Editing a nanobody against a colicin D immunity protein domain

The target was a colicin D immunity protein domain-containing protein from the Chryseobacterium group.

Target sequence: MNITRRELINICNRFLDDKISKEEIIHFATSVMFDDEDKYECEDEIVEEILAQWDNVHTQSKINTNSIKLLRNALLKMEL

Starting nanobody (the binder), numbered sequentially along the chain: QVQLQESGGGLVQAGGSLRLSCAASGTIGKIILSGWYRQAPGKERELVAGITSNGSTNYADSVKGRFTISRDNAKNTVYLQMNSLKPEDTAVYYCAVRTREYDGGYRWKWYWGQGTQVTVSS

Every structure and binding effect described here was predicted by computation, not measured.

Mutant 1. The edit put tryptophan in place of the binder's Gly50, a CDR2 residue that only grazed the target's Phe34. Judged against the starting design, the mutant's predicted hold on the target was far looser. No reliable complex emerged, probably because the large indole ring had no room beside Phe34. The starting design remained the incumbent, the best design so far.

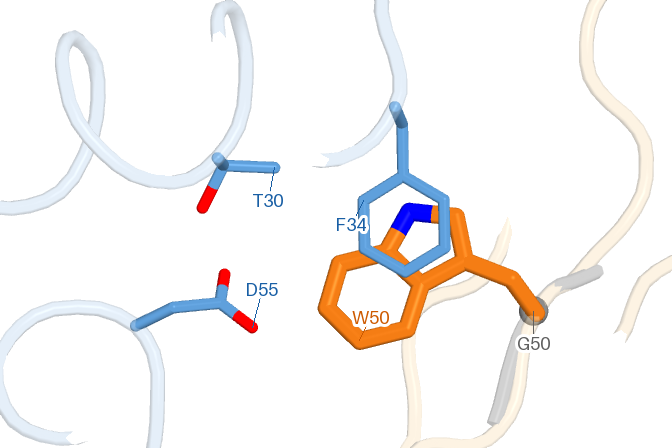
Tryptophan in place of Gly50, laid onto the earlier design's pose near target Thr30, Phe34 and Asp55, with the old residue gray, the new one orange and target residues blue. Dashes in these pictures mark polar contacts in a single prediction; the text counts only contacts that most of the models share.

Mutant 2. Leucine went in place of the binder's Trp108, a CDR3 residue lying against the target's Val32, Met33, Cys42, Glu48 and Leu51. The mutant showed poorer predicted binding and was dropped. Its position on the target was uncertain. Leucine is also hydrophobic, but was probably too small to cover this broad patch.

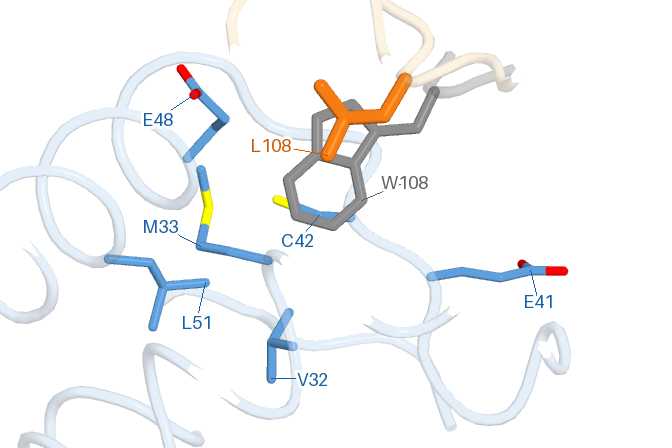
Leucine in place of Trp108, with target Val32, Met33, Glu41, Cys42, Glu48 and Leu51.

Mutant 3. This mutant had asparagine in place of Ser56 in CDR2. The serine hydrogen-bonded to the backbone of the target's Asp55 and touched the target's Asn56. Binding was predicted to be on par with the incumbent, which stayed. Asparagine kept those contacts and also bonded to the Asp55 side chain, but the binder's Asn54 lost touch with the target's Asn56, perhaps offsetting the gain.

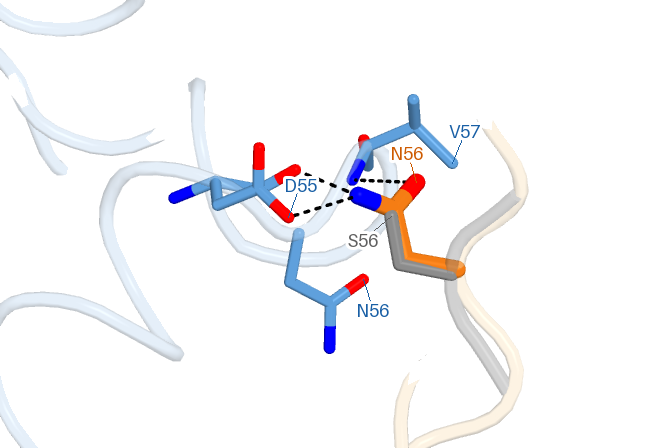
Asparagine in place of Ser56, with target Asp55, Asn56 and Val57.

Mutant 4. Tyrosine was put in place of Asn58, a CDR2 residue resting against the target's Phe34. In silico, affinity was about level with the incumbent's, and the edit was not kept. Tyrosine reached the target's Thr30 and Asp55 as well, hydrogen-bonding to the latter, while the binder's Arg100 lost its packing against target Glu45. Extra contacts at the edited site did not guarantee a better design.

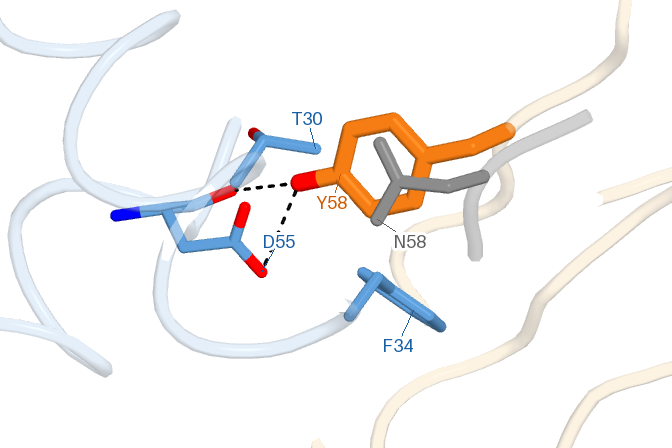
Tyrosine in place of Asn58, with target Thr30, Phe34 and Asp55.

Mutant 5. The edit placed glycine in place of Arg98 in CDR3, which hydrogen-bonded to the backbone of the target's Val32 and Met33. It was expected to weaken the complex greatly and was discarded. The mutant could not be placed with confidence. Arginine's long side chain donates hydrogen bonds to backbone carbonyls, and removing it probably cost the loop an anchor.

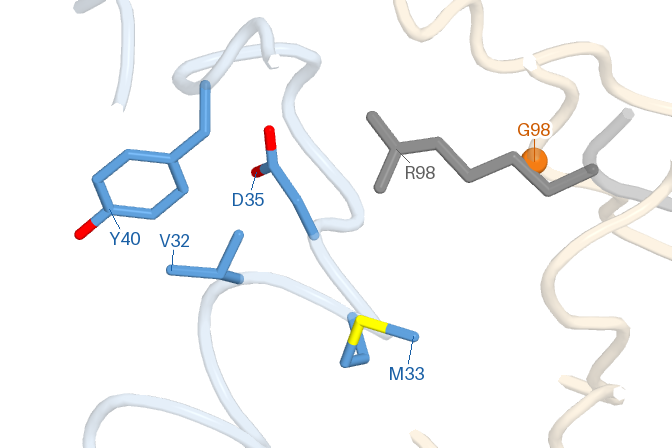
Glycine in place of Arg98, with target Val32, Met33, Asp35 and Tyr40.

Mutant 6. Histidine went in place of Leu33, a CDR1 residue nestled against the target's Met33 and Phe34. The computed verdict was a probable large loss of affinity, so the incumbent stood. No trustworthy binding arrangement was found. A polar ring was probably a poor substitute for leucine against these greasy side chains.

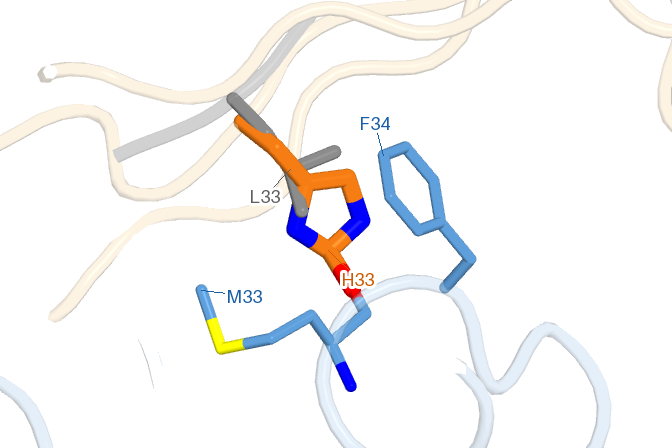
Histidine in place of Leu33, with target Met33 and Phe34.

Mutant 7. This mutant carried histidine in place of Arg107, a CDR3 residue that formed a salt bridge with the target's Glu43. Its predicted hold on the target was far firmer, and it became the incumbent. Histidine gave up the bridge and merely brushed the target's Cys42. Elsewhere, binder Lys30 paired with target Glu48, and binder Asn54 and Asn58 hydrogen-bonded to the target's Ala52 backbone and Asp55, respectively. Binder Tyr106 lost much of its packing. Histidine's own contacts did not explain the gain, which may have come from the binder settling differently.

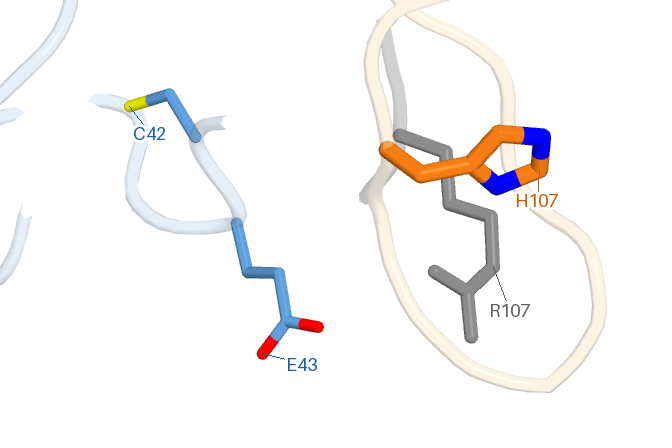
Histidine in place of Arg107, with target Cys42 and Glu43.

Mutant 8. Arginine was put in place of the binder's Asn58, which now both touched the target's Phe34 and hydrogen-bonded to its Asp55. The mutant showed much poorer predicted binding and was set aside. Arginine made a salt bridge with Asp55 and bonded to target Thr30, but binder Asn54 lost its hydrogen bonds to the target's Ala52 and Asn56. Tyrosine had been tolerated here, so bulk alone was an unlikely cause. A flexible, charged side chain may have been costly to bury beside Phe34.

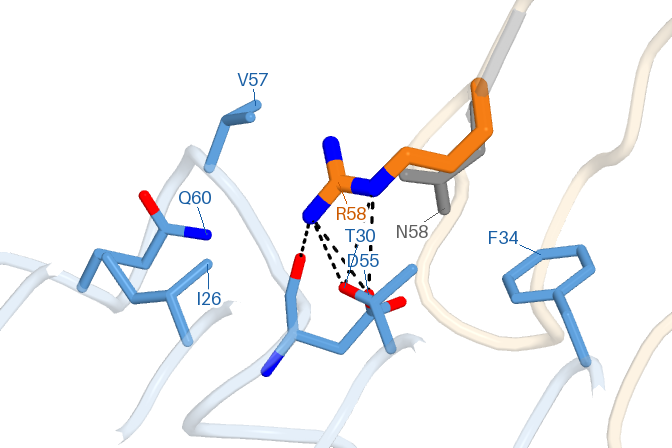
Arginine in place of Asn58, with target Ile26, Thr30, Phe34, Asp55, Val57 and Gln60.

Mutant 9. Phenylalanine went in place of Trp110 in CDR3, which lay along the target's Phe34, Asp35 and Asp36 and hydrogen-bonded to the Asp35 backbone. Binding was predicted to be weaker than the incumbent's, and the edit was dropped. The smaller ring, lacking tryptophan's NH donor, touched only Asp36. Binder Arg98 picked up Asp35, but binder Leu33, Tyr37 and Asn58 all lost contacts, suggesting that tryptophan had helped seat the wider interface.

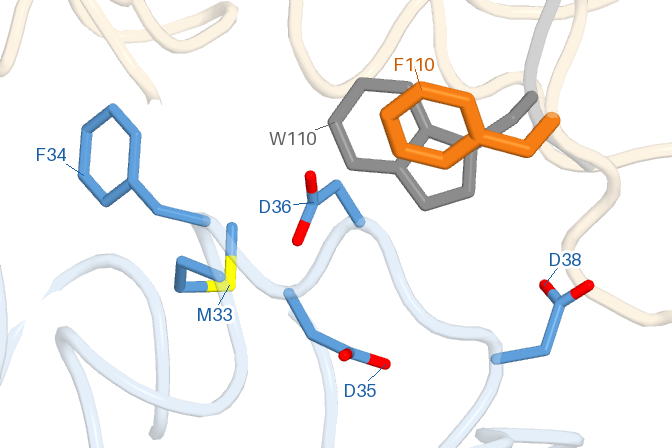
Phenylalanine in place of Trp110, with target Met33, Phe34, Asp35, Asp36 and Asp38.

Mutant 10. This mutant combined asparagine in place of Ser56 with histidine in place of Asn58. The serine had touched the target's Asn56, while Asn58 had contacted the target's Phe34 and Asp55. In silico, affinity improved, and both edits entered the incumbent. The binder's new Asn56 hydrogen-bonded to the backbone and side chain of Asp55. His58 kept the Asp55 bond and lay against target Thr30 as well as Phe34. This fuller grip plausibly outweighed the loss of the binder's Lys30 salt bridge and Asn54 hydrogen bonds. Asparagine alone had been neutral in an earlier background, but histidine was never tried alone, so the credit belonged to the pair.

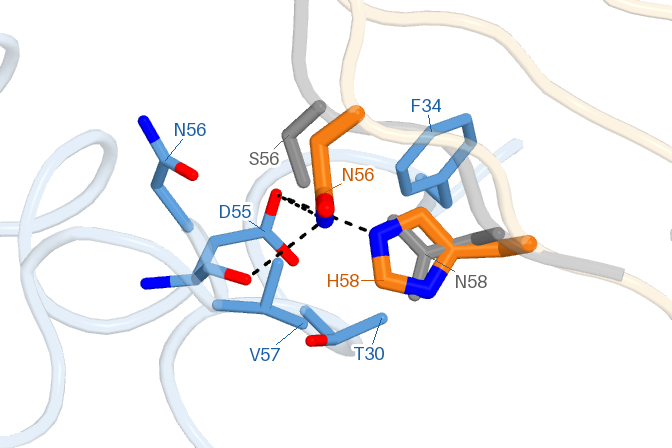
Asparagine in place of Ser56 and histidine in place of Asn58, with target Thr30, Phe34, Asp55, Asn56 and Val57.

Mutant 11. The edits were arginine in place of Leu33 and phenylalanine in place of Trp108. Leucine had touched the target's Met33 and Phe34, while tryptophan had covered the patch around the target's Val32 and Leu51 and hydrogen-bonded to its Glu48. Together they were expected to weaken the complex severely, and neither was kept. No dependable complex was obtained. Both edits probably disturbed the packing around Met33, but their effects could not be separated here.

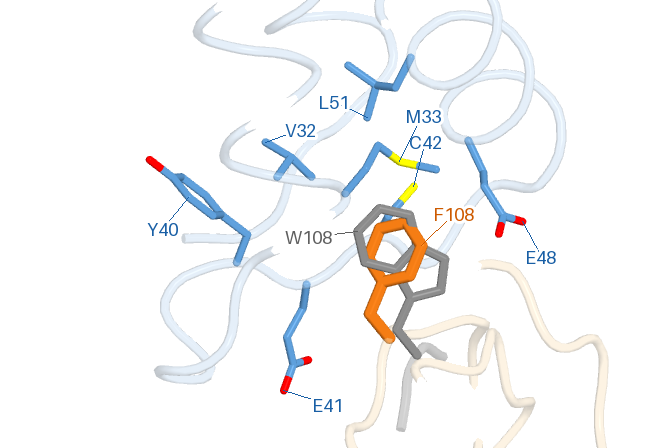
Phenylalanine in place of Trp108, with target Val32, Met33, Tyr40, Glu41, Cys42, Glu48 and Leu51.

Mutant 12. Alanine went in place of Ser53, a CDR2 residue with no lasting contact with the target. The prediction read as probably no real difference, and the incumbent stayed. Alanine made no stable contact either, and CDR3 gained some contacts while losing others. The serine hydroxyl apparently contributed little.

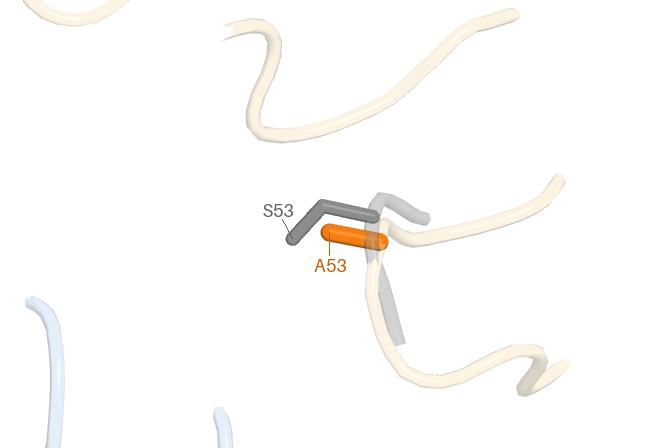
Alanine in place of Ser53, with no target residue close enough to be drawn.

Mutant 13. The edit put proline in place of Tyr106 in CDR3, which at this stage leaned on the target's Glu45. The mutant's predicted hold was firmer, and it became the incumbent. Proline sat against the target's Glu43 instead. Binder Arg100 lost its packing against target Glu48 but gained hydrogen bonds to the backbone of target Cys42 and Glu43, and binder Lys30 recovered its salt bridge with Glu48. Proline restricts backbone motion and may have favored a loop shape that positioned Arg100 well.

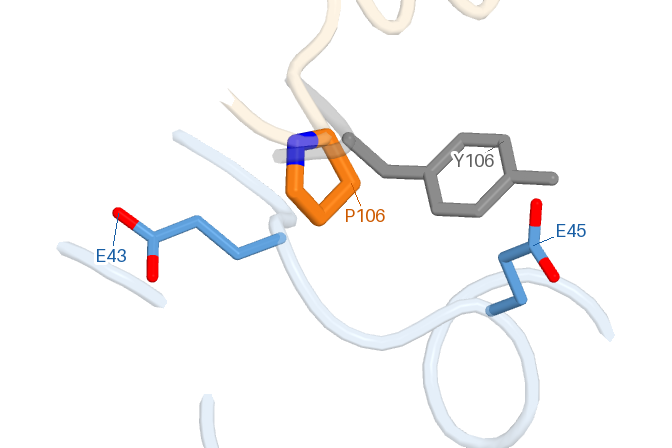
Proline in place of Tyr106, with target Glu43 and Glu45.

Mutant 14. Arginine in place of Leu33, the binder residue against the target's Met33 and Phe34, was now tried alone. The mutant showed far poorer predicted binding and was rejected. Arginine still touched both residues and bonded to the Met33 backbone, but the binder's Asn56, His58 and Arg98 lost hydrogen bonds. New salt bridges from Arg98 to target Asp35 and Asp38 did not compensate. As with histidine, polarity seemed unwelcome here, and this edit alone could have accounted for the result of mutant 11.

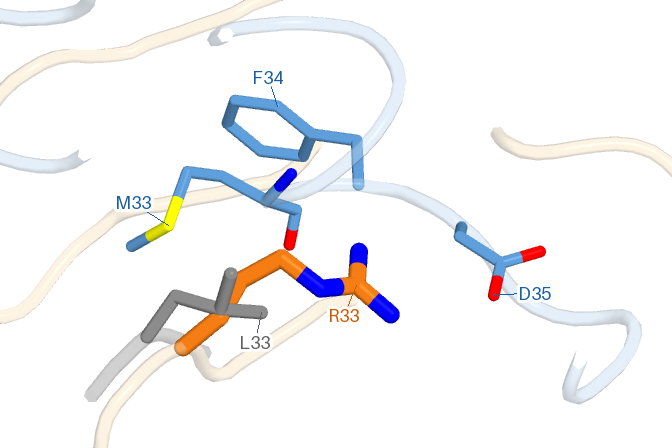
Arginine in place of Leu33, with target Met33, Phe34 and Asp35.

Mutant 15. Valine was put in place of Ile51, a CDR2 residue in only marginal contact with the target's Phe34. Binding was predicted to match the incumbent's, and the edit was not carried forward. Valine was equally peripheral and nothing else shifted, as might be expected from trimming one carbon off a side chain hardly involved in the interface.

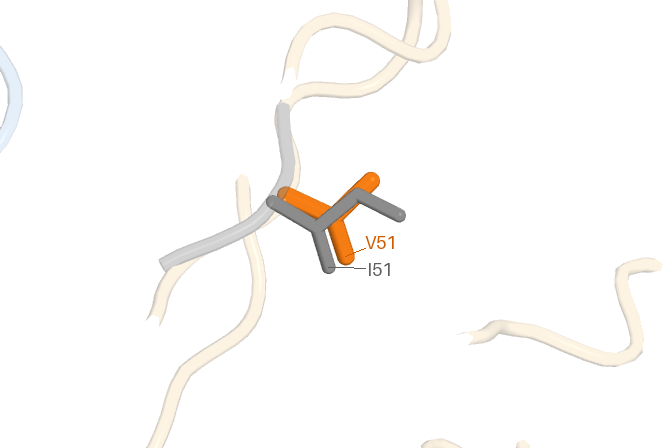
Valine in place of Ile51, with no target residue close enough to be drawn.

Mutant 16. This mutant had serine in place of both Thr52 and Arg98. The CDR2 threonine had touched the target's Phe34, and the arginine had hydrogen-bonded to the backbone of the target's Val32, Met33 and Tyr40. In silico, affinity declined steeply, and both edits were discarded. The binding arrangement was left unresolved. Serine was probably too short to make arginine's bonds, echoing the glycine result, although the edit at position 52 may have contributed.

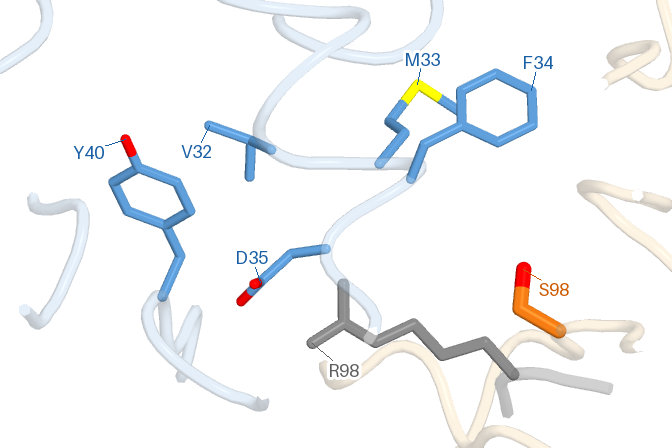
Serine in place of Arg98, with target Val32, Met33, Phe34, Asp35 and Tyr40.

Mutant 17. Histidine went in place of the binder's Thr52, which bordered the target's Phe34. The edit was expected to weaken the complex and was not kept. Histidine also reached target Met33 and hydrogen-bonded to target Asp55, but the binder's Asn56 lost its bonds to the Asp55 side chain and the target's Val57 backbone. The larger ring may have displaced a neighbor that was already well placed.

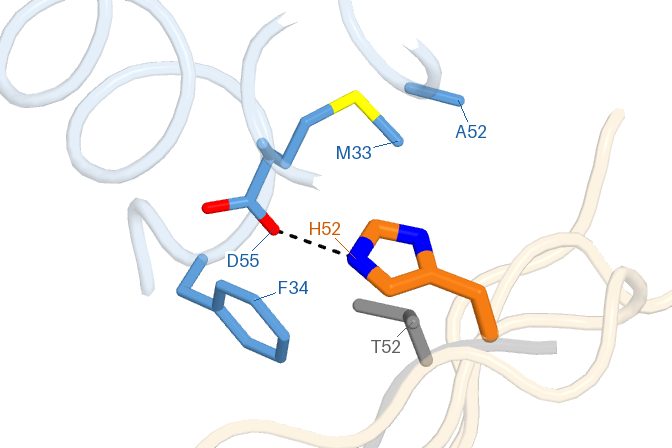
Histidine in place of Thr52, with target Met33, Phe34, Ala52 and Asp55.

Mutant 18. The edit was asparagine in place of the binder's Gly50, which lightly touched the target's Phe34. The computed outcome was a probable large drop in affinity, leaving the incumbent unchanged. Asparagine pressed against Phe34, and the binder's Arg98 gained salt bridges. However, binder Leu33 left target Met33, and framework Tyr37 and Arg45 lost their bonds to the backbone of target Phe34 and Asp36. Even a modest side chain seemed to push the target out of its seat.

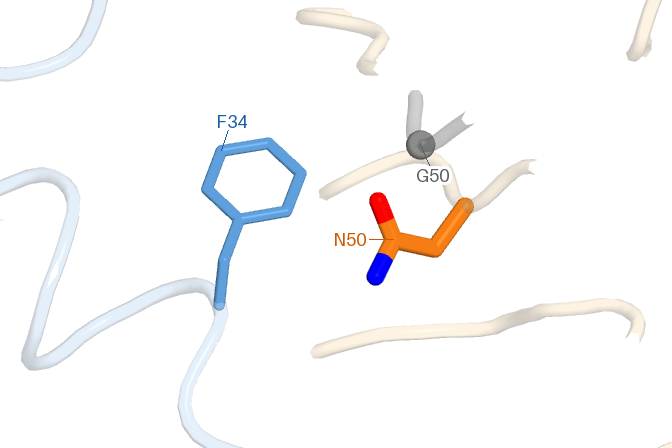
Asparagine in place of Gly50, with target Phe34.

Mutant 19. Leucine was put in place of the same Gly50, at the edge of the target's Phe34. The mutant's predicted hold was much looser, and it was dropped. Leucine contacted Phe34, but despite some new contacts elsewhere, binder Leu47 and Tyr37 lost theirs with that residue, and binder Arg45 lost its salt bridge with target Asp36. Aromatic, polar and aliphatic replacements had all fared badly, suggesting that glycine's value was the space it left.

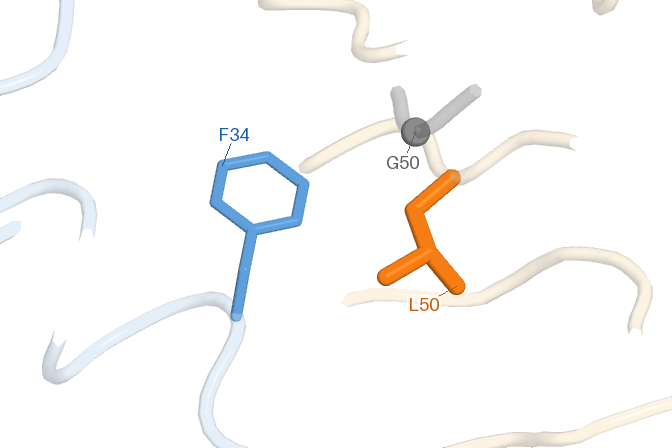
Leucine in place of Gly50, with target Phe34.

The best design overall was mutant 13, carrying Asn56, His58, Pro106 and His107. It was predicted to bind far better than the starting nanobody, with a confidently modelled interface.

Final sequence: QVQLQESGGGLVQAGGSLRLSCAASGTIGKIILSGWYRQAPGKERELVAGITSNGNTHYADSVKGRFTISRDNAKNTVYLQMNSLKPEDTAVYYCAVRTREYDGGPHWKWYWGQGTQVTVSS

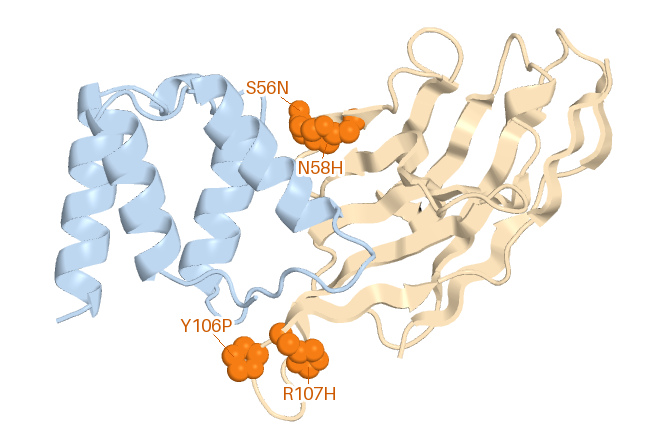
The whole final complex, with the target pale blue, the binder pale orange and the side chains that differ from the start shown as orange spheres.

The predictions favored a binder that enclosed the target's Met33 and Phe34 without crowding them. On the binder, that meant nonpolar leucine at 33, glycine at 50, compact threonine at 52, and tryptophans at 108 and 110 for broad packing and hydrogen bonding. Arg98 supplied a long donor to the target's backbone, while the unedited framework residues Tyr37, Arg45 and Leu47 held the target's Phe34 and Asp36.

Around this core, the predictions favored the binder's Asn56 and His58 together as partners for target Asp55. They also favored proline at 106 and histidine at 107, with binder Arg100 and Lys30 meeting target Glu48. They disfavored added bulk at binder positions 50 and 52, polar side chains at 33, arginine at 58, and smaller residues at 98, 108 or 110. Although the target surface was acidic, more positive charge was no sure route to predicted affinity: the largest computed gain came from an edit that removed an arginine and its salt bridge.